The site on this target posed a mixed chemical problem. Much of it was a shallow, largely nonpolar surface built from helices, with alanine, isoleucine and glycine prominent, which offered a binder little to grip except close packing and exposed backbone. Around it lay a few stronger features: an acidic glutamate, a basic lysine and a tyrosine in the loops. A good binder therefore had to fit the flat parts closely while placing polar or charged groups only where the target could answer them. The target was an auto-transporter adhesin head GIN domain-containing protein from Bacteroidota, possibly one domain of the full sequence.

Target sequence: MVVTTANIMLLASQGTNLVIDAETKSTAELINIAGAVGIAEGHLTIKNCGKKQFADLLSIKTVYPKNITFDFTEIKV

The starting binder was an antibody Fv, with its heavy chain marked H: and its light chain L:, each numbered sequentially from its first residue.

Starting design: VH: EVQLVESGGGLVQPGGSLRLSCAASGYTNLNSYMHWVRQAPGKGLEWVARVYPSDSSTSYNQKFKGRFTLSVDNSKNTAYLQMNSLRAEDTAVYYCARARTLWWGQGTLVTVSS VL: DIQMTQSPSSLSASVGDRVTITCRSSQSLDDIDTRNELHWYQQKPGKAPKLLIYTTSLLNSGVPSRFSGSGSGTDFTLTISSLQPEDFATYFCSQQNDYGQTFGQGTKVEIK

The two are predicted to dock like this:
């Protein structure tokens, strides 16, 4: 079962630090999650970012840049 | 649940001092600001100061610099506002707030009156 | 420092009305280097403020979708698309940046 974006945003609104797979979320969803995490001054790590367009990563970053980590360490075996 | 509880308000004479406390629970991130915001009776909101608990760095509304001092005790997850040389115009409800003012306490009333 | 001016100071409206409140900053909030954030708060008598909208247009958790925010530069708007009985309150805009925070003077929304 996939955890919904709405449930993730509820967790974020409680100050929860989150790790999210970029391949499971749209850029718009990641922007919303980044906002909810950032306003609570939590931390968002986004994994598997390699397939997102650079412009999309910039859009996500600009919400609360100090509260985001992009993880480019992808291991394909 | 994140909760903020202010205490230490009361009646004080002009020129007096008070120390307000803000105890936080349900959120222990030291990389998150703690703020004080006040509201005089029937008036709007006025930001007072903030502290970053991890390094204790502070920022003050210049209006209060020199009279108010903000500090933290991380072992108690508590911020303190030391208010000195109080004046009648400092009469207000003092709120603490956390993060980017996402969470707010209930406020504590400070009355400065002869 | 950045001053925030709200308009109107008060308004009277009926349940179901569309309500618009504006907030104007003394400087453009578009400057990337100062990281200006524009927020909206609701406050009911005897209660602490409650964050409604942050970063101009993002709804805080649990806030009804009838609330929306928009704007850029110096001009920002809070809209309530269909006013409900629980929406009668005072509304504040605020800007936050790396140096601090300032609030607008508030807009009281009253029942007609």
């Amino acid at each position: 079962m996939v955890v919904t974006t709405a449930n993730i945003m509820l967790l974020a609104s409680q100050g929860t630090n989150l790790v999210i797979d970029a391949e499971t979320k749209s850029t718009a969803e990641l922007i919303n999650i980044a906002g909810a995490v950032g306003i609570a001054e939590g931390h968002l790590t986004i994994k598997n970012c390699g397939k997102k367009q650079f412009a999309d990563l910039l859009s996500i970053k600009t919400v609360y840049p100090k509260n985001i980590t992009f993880d480019f360490t992808e291991i394909k075996v | 649940e994140v909760q903020l509880v202010e205490s230490g308000g009361g009646l004080v004479q002009p020129g007096g001092s008070l120390r307000l406390s803000c105890a936080a629970s349900g959120y222990t991130n030291l990389n998150s600001y703690m703020h004080w915001v006040r509201q005089a009776p029937g008036k709007g909101l006025e930001w007072v100061a903030r502290v970053y608990p991890s390094d204790s760095s502070t920022s003050y509304n210049q209006k209060f610099k020199g009279r108010f001092t903000l500090s933290v005790d991380n072992s108690k997850n508590t911020a303190y506002l030391q208010m000195n040389s109080l004046r009648a115009e400092d009469t207000a409800v003092y709120y603490c707030a956390r993060a980017r003012t996402l969470w707010w306490g209930q406020g504590t009333l400070v009355t400065v009156s002869s | 420092d950045i001053q925030m001016t709200q308009s109107p100071s008060s308004l009277s409206a009926s349940v179901g009305d569309r309500v618009t409140i504006t907030c104007r900053s003394s400087q453009s909030l578009d400057d990337i280097d100062t990281r200006n954030e524009l927020h909206w708060y609701q406050q009911k008598p005897g209660k602490a403020p409650k964050l409604l909208i942050y970063t101009t247009s993002l709804l805080n958790s649990g806030v009804p979708s009838r609330f929306s925010g928009s704007g850029s530069g110096t001009d920002f708007t809070l809209t309530i698309s269909s006013l409900q009985p629980e929406d009668f309150a005072t509304y504040f805009c605020s800007q936050q940046n790396d140096y601090g925070q300032t609030f607008g003077q508030g807009t009281k929304v009253e029942i007609k």

Structures and binding effects alike were computed, the latter by scoring modelled interfaces, and nothing was measured. In the starting model, the heavy chain covered Q14, G15, A40 and E41 of the target, with H:R100 and H:L102 reaching I39. The light chain covered G35, I39, Y64 and K66. One flaw was visible: L:R35 lay close to K66, a residue of like charge. Edits were then tried on the working design, which changed only when a mutant was predicted to bind better.

The first mutant carried H:Y33->H, in CDR-H1. When this edit was introduced into the working design, predicted binding to the target was improved, and the edit was kept. Y33 had met E41 only through a hydrogen bond from its own backbone. H33 kept that bond and added a side-chain hydrogen bond and packing on the same glutamate. A smaller, polar ring that can carry positive charge probably suited an acidic neighbor better than tyrosine did. L:R35 also shifted in the model, exchanging its place near K66 for hydrogen bonds to the backbone of T62 and V63.

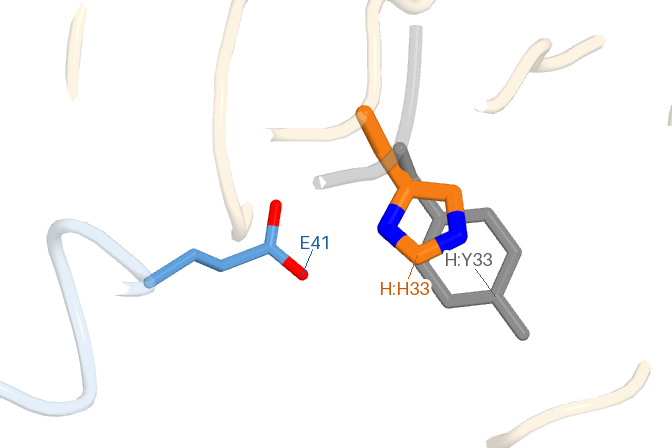
Close-up of H:Y33->H, with the old side chain in gray, the new one in orange and target residue E41 in blue. The close-ups each come from a single predicted structure, whose polar contacts are dashed; the description keeps to bonds found in a majority of the models.

The next mutant combined H:S32->Y in CDR-H1 with L:H39->Y in CDR-L1. Together, these edits appeared to impair binding to the target severely in the predictions, and neither was kept. S32 had packed on E41, while L:H39 had made only slight contact with I39 and Y64. Neither new tyrosine could be placed reliably in the model. Two bulkier side chains may have been hard to fit, but the pair did not show which one did the harm.

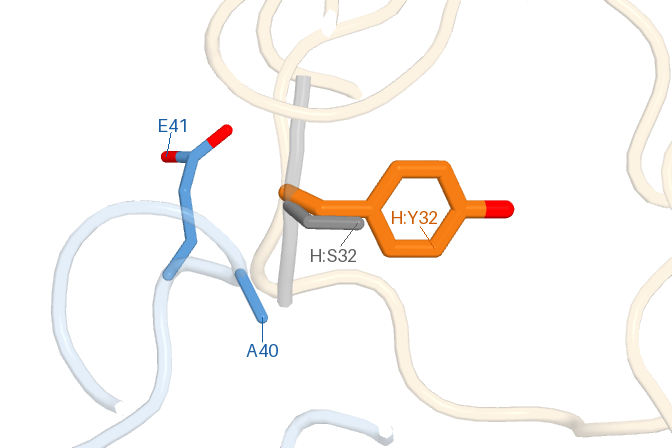
Close-up of H:S32->Y, with target residues A40 and E41.

H:Y27->S, also in CDR-H1, was then tried alone. The edit made predicted binding no different, and the working design kept its tyrosine. Y27 had packed on Q14 and G15, whereas the much smaller S27 only grazed Q14. The tyrosine's packing was therefore probably worth little in this setting.

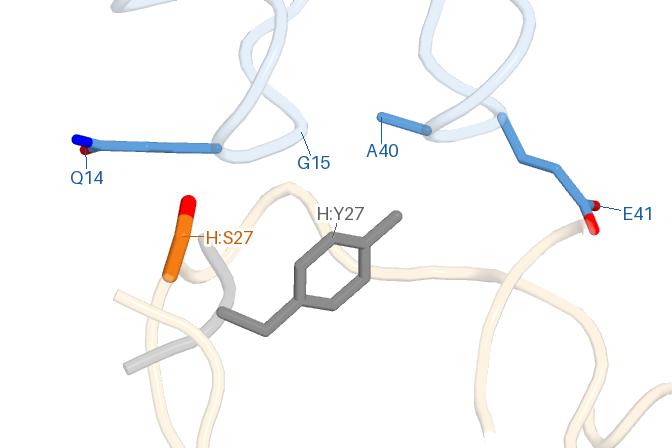
Close-up of H:Y27->S, with target residues Q14, G15, A40 and E41.

The following mutant carried L:T55->I in CDR-L2. Probably, this edit left the binder binding the target more tightly, according to the predictions, and it joined the working design. T55 had formed a hydrogen bond to Y64. I55 gave that up and packed on V63 and Y64 instead, although a salt bridge between L:D98 and K66 was lost elsewhere. A larger nonpolar side chain was likely the better match for a valine and an aromatic ring.

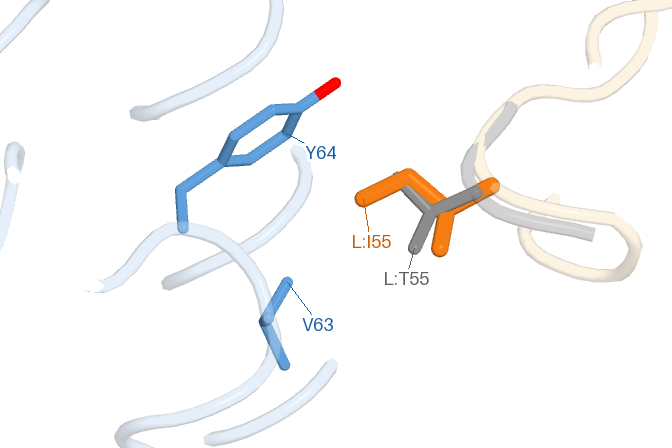
Close-up of L:T55->I, with target residues V63 and Y64.

H:Y27->W in CDR-H1 and H:R100->L in CDR-H3 were next combined. When the two edits were introduced into the working design, predicted binding to the target was greatly weakened, so both were discarded. W27 kept packing on Q14 but lost G15 and a hydrogen bond to the backbone of A40. L100 still packed on I39, E41 and Y64 and kept its backbone pairing with I39, but the arginine's hydrogen bonds to N67 and to the backbone of G38 were gone. Removing a positive charge beside E41 may have contributed, though the effects of the two edits could not be separated.

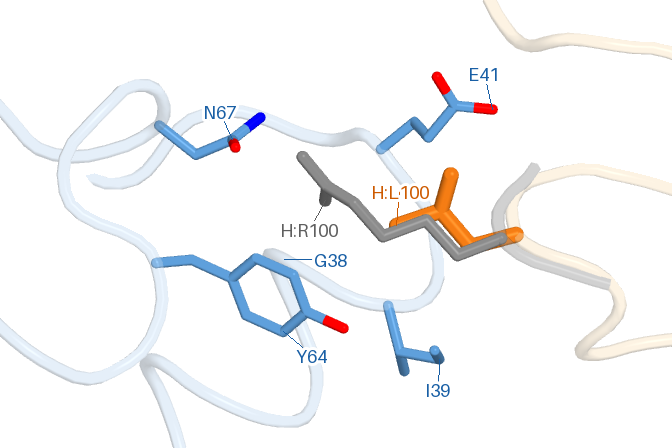
Close-up of H:R100->L, with target residues G38, I39, E41, Y64 and N67.

Position 27 was changed again in a mutant pairing H:Y27->F with L:E37->D in CDR-L1. These edits appeared to improve binding to the target in the predictions, and both were carried forward. Their own contacts did not explain why: F27 had no steady contact with the target in this model, and D37, one carbon shorter than glutamate, lost the hydrogen bond to Y64 and most of the packing on it. The salt bridge between L:D98 and K66 returned, which may have helped by pairing opposite charges. Credit could not be divided between the two edits.

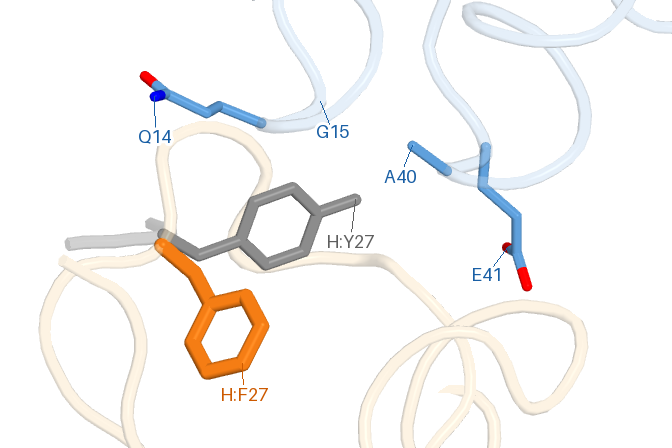
Close-up of H:Y27->F, with target residues Q14, G15, A40 and E41.

H:M34->S, in CDR-H1, came next. The edit made predicted binding no different, and M34 was retained. Neither the methionine nor the serine touched the target steadily, which probably accounts for the small effect. Nearby, H:T28 lost its packing on G15 and H:N29 its hydrogen bond to the backbone of E41, without a matching loss in the prediction.

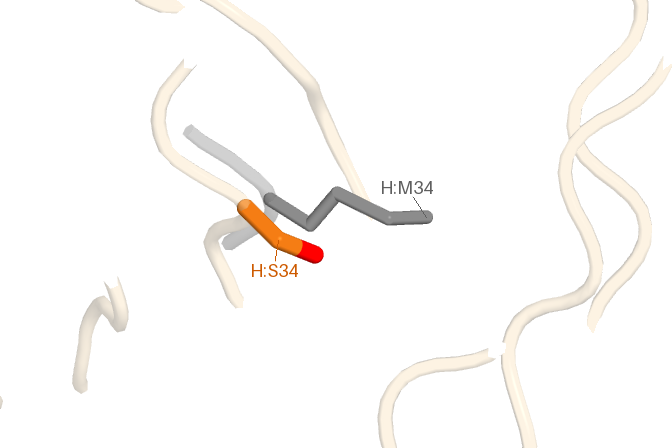
Close-up of H:M34->S, where no target residue lay close enough to be drawn.

The next mutant joined H:P53->I in CDR-H2 to H:R100->K in CDR-H3. Probably, these edits left the binder binding the target more tightly, again as a prediction, and both entered the working design. Residue 53 made no steady contact before or after. K100 lost the arginine's hydrogen bonds to N67 and the backbone of G38, but kept its backbone pairing with I39 and its packing on I39, E41 and Y64. It also kept a positive charge near E41, which may be what mattered most at this position. H:F27 now packed on Q14, G15 and A40, but the share due to each edit remained unknown.

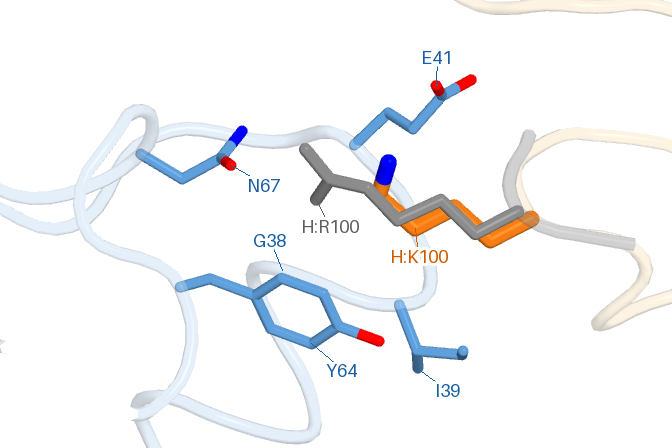
Close-up of H:R100->K, with target residues G38, I39, E41, Y64 and N67.

H:F27->V was then combined with L:Y54->L, the latter at a framework position. When these edits were introduced into the working design, predicted binding to the target was left essentially unchanged, and neither was kept. V27 lost the phenylalanine's contacts with Q14, G15 and A40. L54 lost the tyrosine's hydrogen bonds to the backbone of G35 and A36, but still packed on G35, I39 and Y64. That retained nonpolar packing may have limited the cost, although opposing effects of the two edits could also have cancelled.

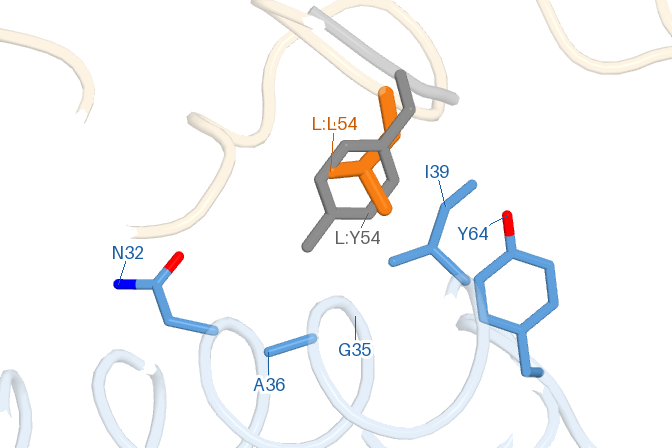
Close-up of L:Y54->L, with target residues N32, G35, A36, I39 and Y64.

Another mutant brought together H:A99->L in CDR-H3 and L:S61->Y in CDR-L2. The two edits appeared to impair binding to the target in the predictions, and the working design stood. A99 had packed on A40 and E41, while L99 packed on A40 only. Y61 gained packing on A6, M9 and L10, where the serine had made only slight contact. H:F27, however, lost its packing on Q14, G15 and A40. The larger side chain at 99 may have fitted poorly, but the pairing left this open.

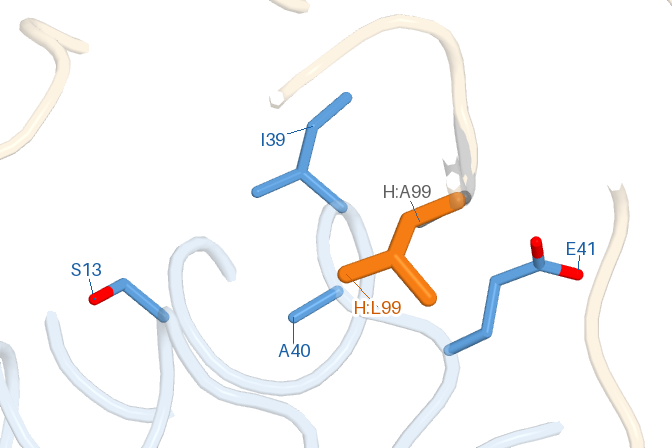
Close-up of H:A99->L, with target residues S13, I39, A40 and E41.

H:T28->L, in CDR-H1, was tested by itself. This edit made predicted binding no different, and T28 stayed. Both side chains touched Q14 only lightly, so the added nonpolar bulk probably found little surface to cover.

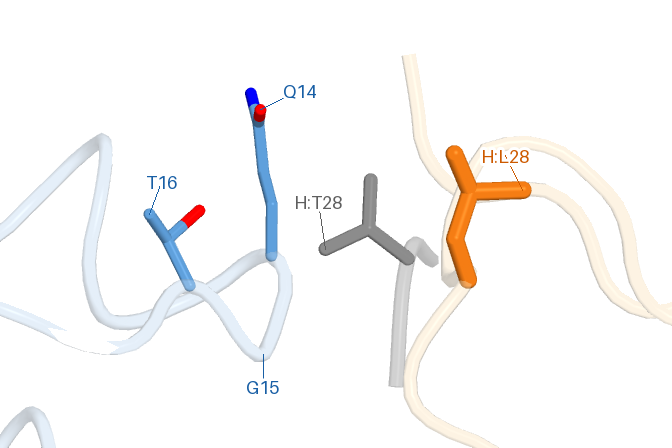
Close-up of H:T28->L, with target residues Q14, G15 and T16.

H:N29->S in CDR-H1 and H:L102->M in CDR-H3 followed as a pair. Probably, these edits left the binder binding the target less tightly, in the model's estimate, and both were dropped. M102 packed on S13, I39 and A40, just as L102 had. S29, by contrast, lost N29's packing on G15 and its hydrogen bond to the backbone of E41. The shorter serine may thus have been the costlier change, but H:F27 also lost its contacts, and the edits were not tested apart.

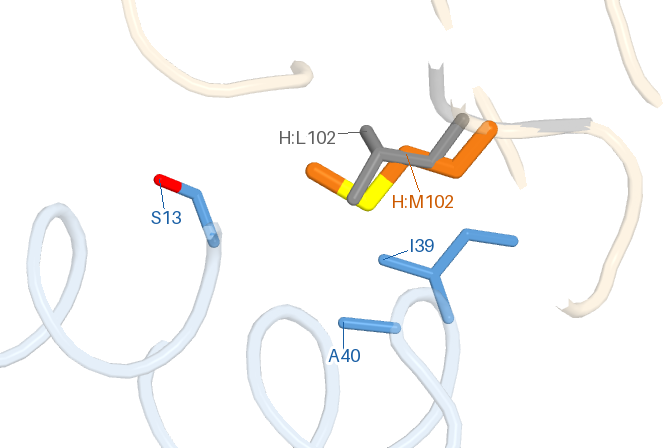
Close-up of H:L102->M, with target residues S13, I39 and A40.

Position 99 was revisited with H:A99->G alone. When this edit was introduced into the working design, predicted binding to the target was weakened, and the alanine was kept. A99 had packed on A40 and E41, whereas G99 only brushed I39 and E41. The missing methyl group probably cost useful packing, and H:F27 again lost its contacts with Q14, G15 and A40.

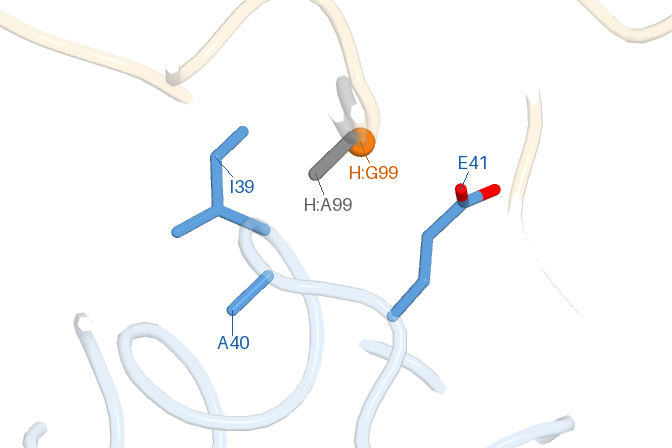
Close-up of H:A99->G, with target residues I39, A40 and E41.

The next mutant carried H:T28->S. The edit appeared to have no effect on binding to the target in the predictions, and T28 was again retained. S28 gained two hydrogen bonds to the backbone of Q14, one from its side chain and one from its own backbone, where the threonine had made only light contact. The contacts alone did not explain why these additions brought no predicted benefit.

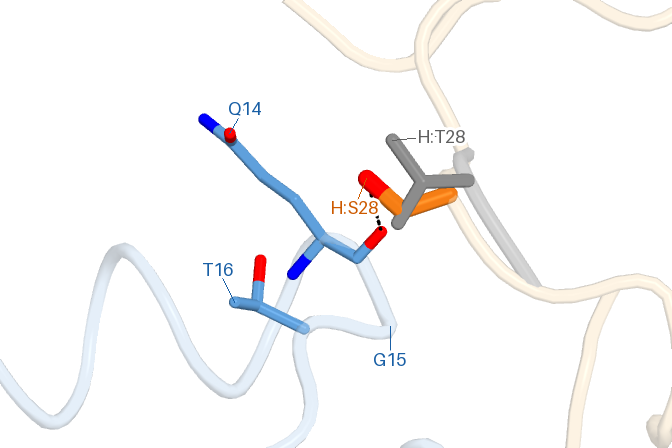
Close-up of H:T28->S, with target residues Q14, G15 and T16.

H:G26->Y in CDR-H1 was combined with L:R35->N in CDR-L1. These edits made predicted binding weaker, and neither was adopted. Residue 26 touched Q14 only lightly in either form. L:R35 had packed on Y64 and formed hydrogen bonds to the backbone of T62 and V63, while N35 made no steady contact. The shorter side chain probably could not replace the arginine's reach, though a contribution from Y26 was not excluded.

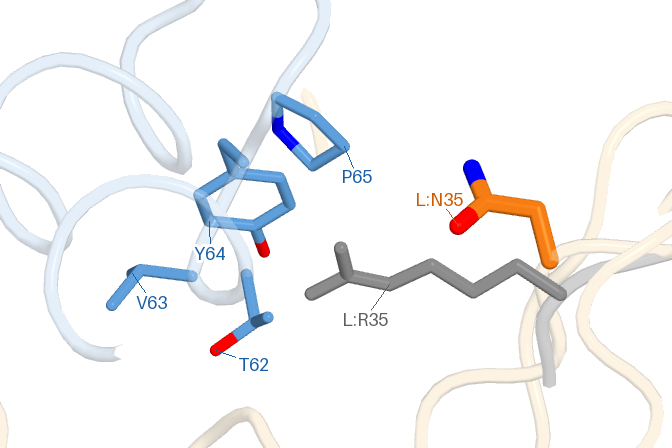
Close-up of L:R35->N, with target residues T62, V63, Y64 and P65.

The best design overall was therefore the one reached with H:P53->I/H:R100->K. Relative to the start it carried H:Y27->F, H:Y33->H, H:P53->I, H:R100->K, L:E37->D and L:T55->I, and its binding was predicted to be far better.

Final design: VH: EVQLVESGGGLVQPGGSLRLSCAASGFTNLNSHMHWVRQAPGKGLEWVARVYISDSSTSYNQKFKGRFTLSVDNSKNTAYLQMNSLRAEDTAVYYCARAKTLWWGQGTLVTVSS VL: DIQMTQSPSSLSASVGDRVTITCRSSQSLDDIDTRNDLHWYQQKPGKAPKLLIYITSLLNSGVPSRFSGSGSGTDFTLTISSLQPEDFATYFCSQQNDYGQTFGQGTKVEIK

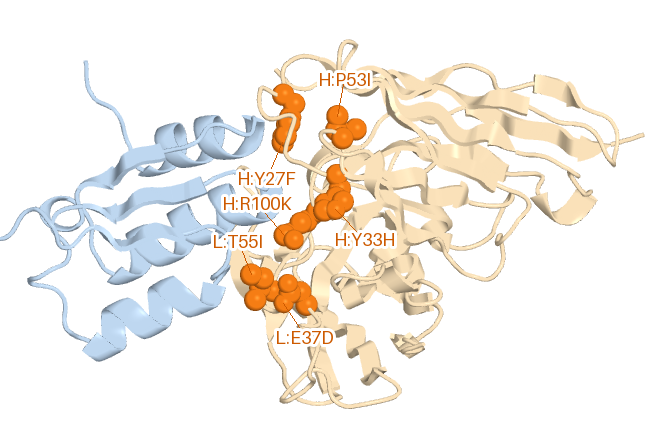
The whole final complex, with the target in pale blue, the binder in pale orange and the side chains that differ from the start as orange spheres.

Taken together, the predictions favored a binder that answered E41 with polar or basic groups and covered the nonpolar surface with side chains of fitting size. The clearest lessons came from edits tested alone. H:H33 was favored over tyrosine beside E41, L:I55 over threonine against V63 and Y64, and H:A99 over glycine against A40 and E41. Leucine at 99 also fared worse, though only alongside another edit, so a small but not absent side chain looked the safest choice there.

Other lessons were less certain. At H:100, lysine appeared in an improved pair and leucine in a much weaker one, which suggests keeping a positive charge near E41. L:R35, with its reach to the backbone of T62 and V63, and H:N29, beside G15 and E41, both seemed worth preserving. L:54 called for a side chain that packs on G35, I39 and Y64, with tyrosine and leucine both plausible. H:L102 supplied nonpolar packing on I39 and A40, and L:D98 offered a charge partner for K66.

H:27 tolerated several side chains, and H:28 accepted leucine or serine without predicted gain, so neither looked like a strong lever. The predictions advised caution with added bulk at H:32 and L:39, and with tryptophan at H:27, although each was tried only in combination. They also warned against judging an edit by its count of hydrogen bonds: some predicted improvements came with fewer of them, and some added bonds brought no predicted gain.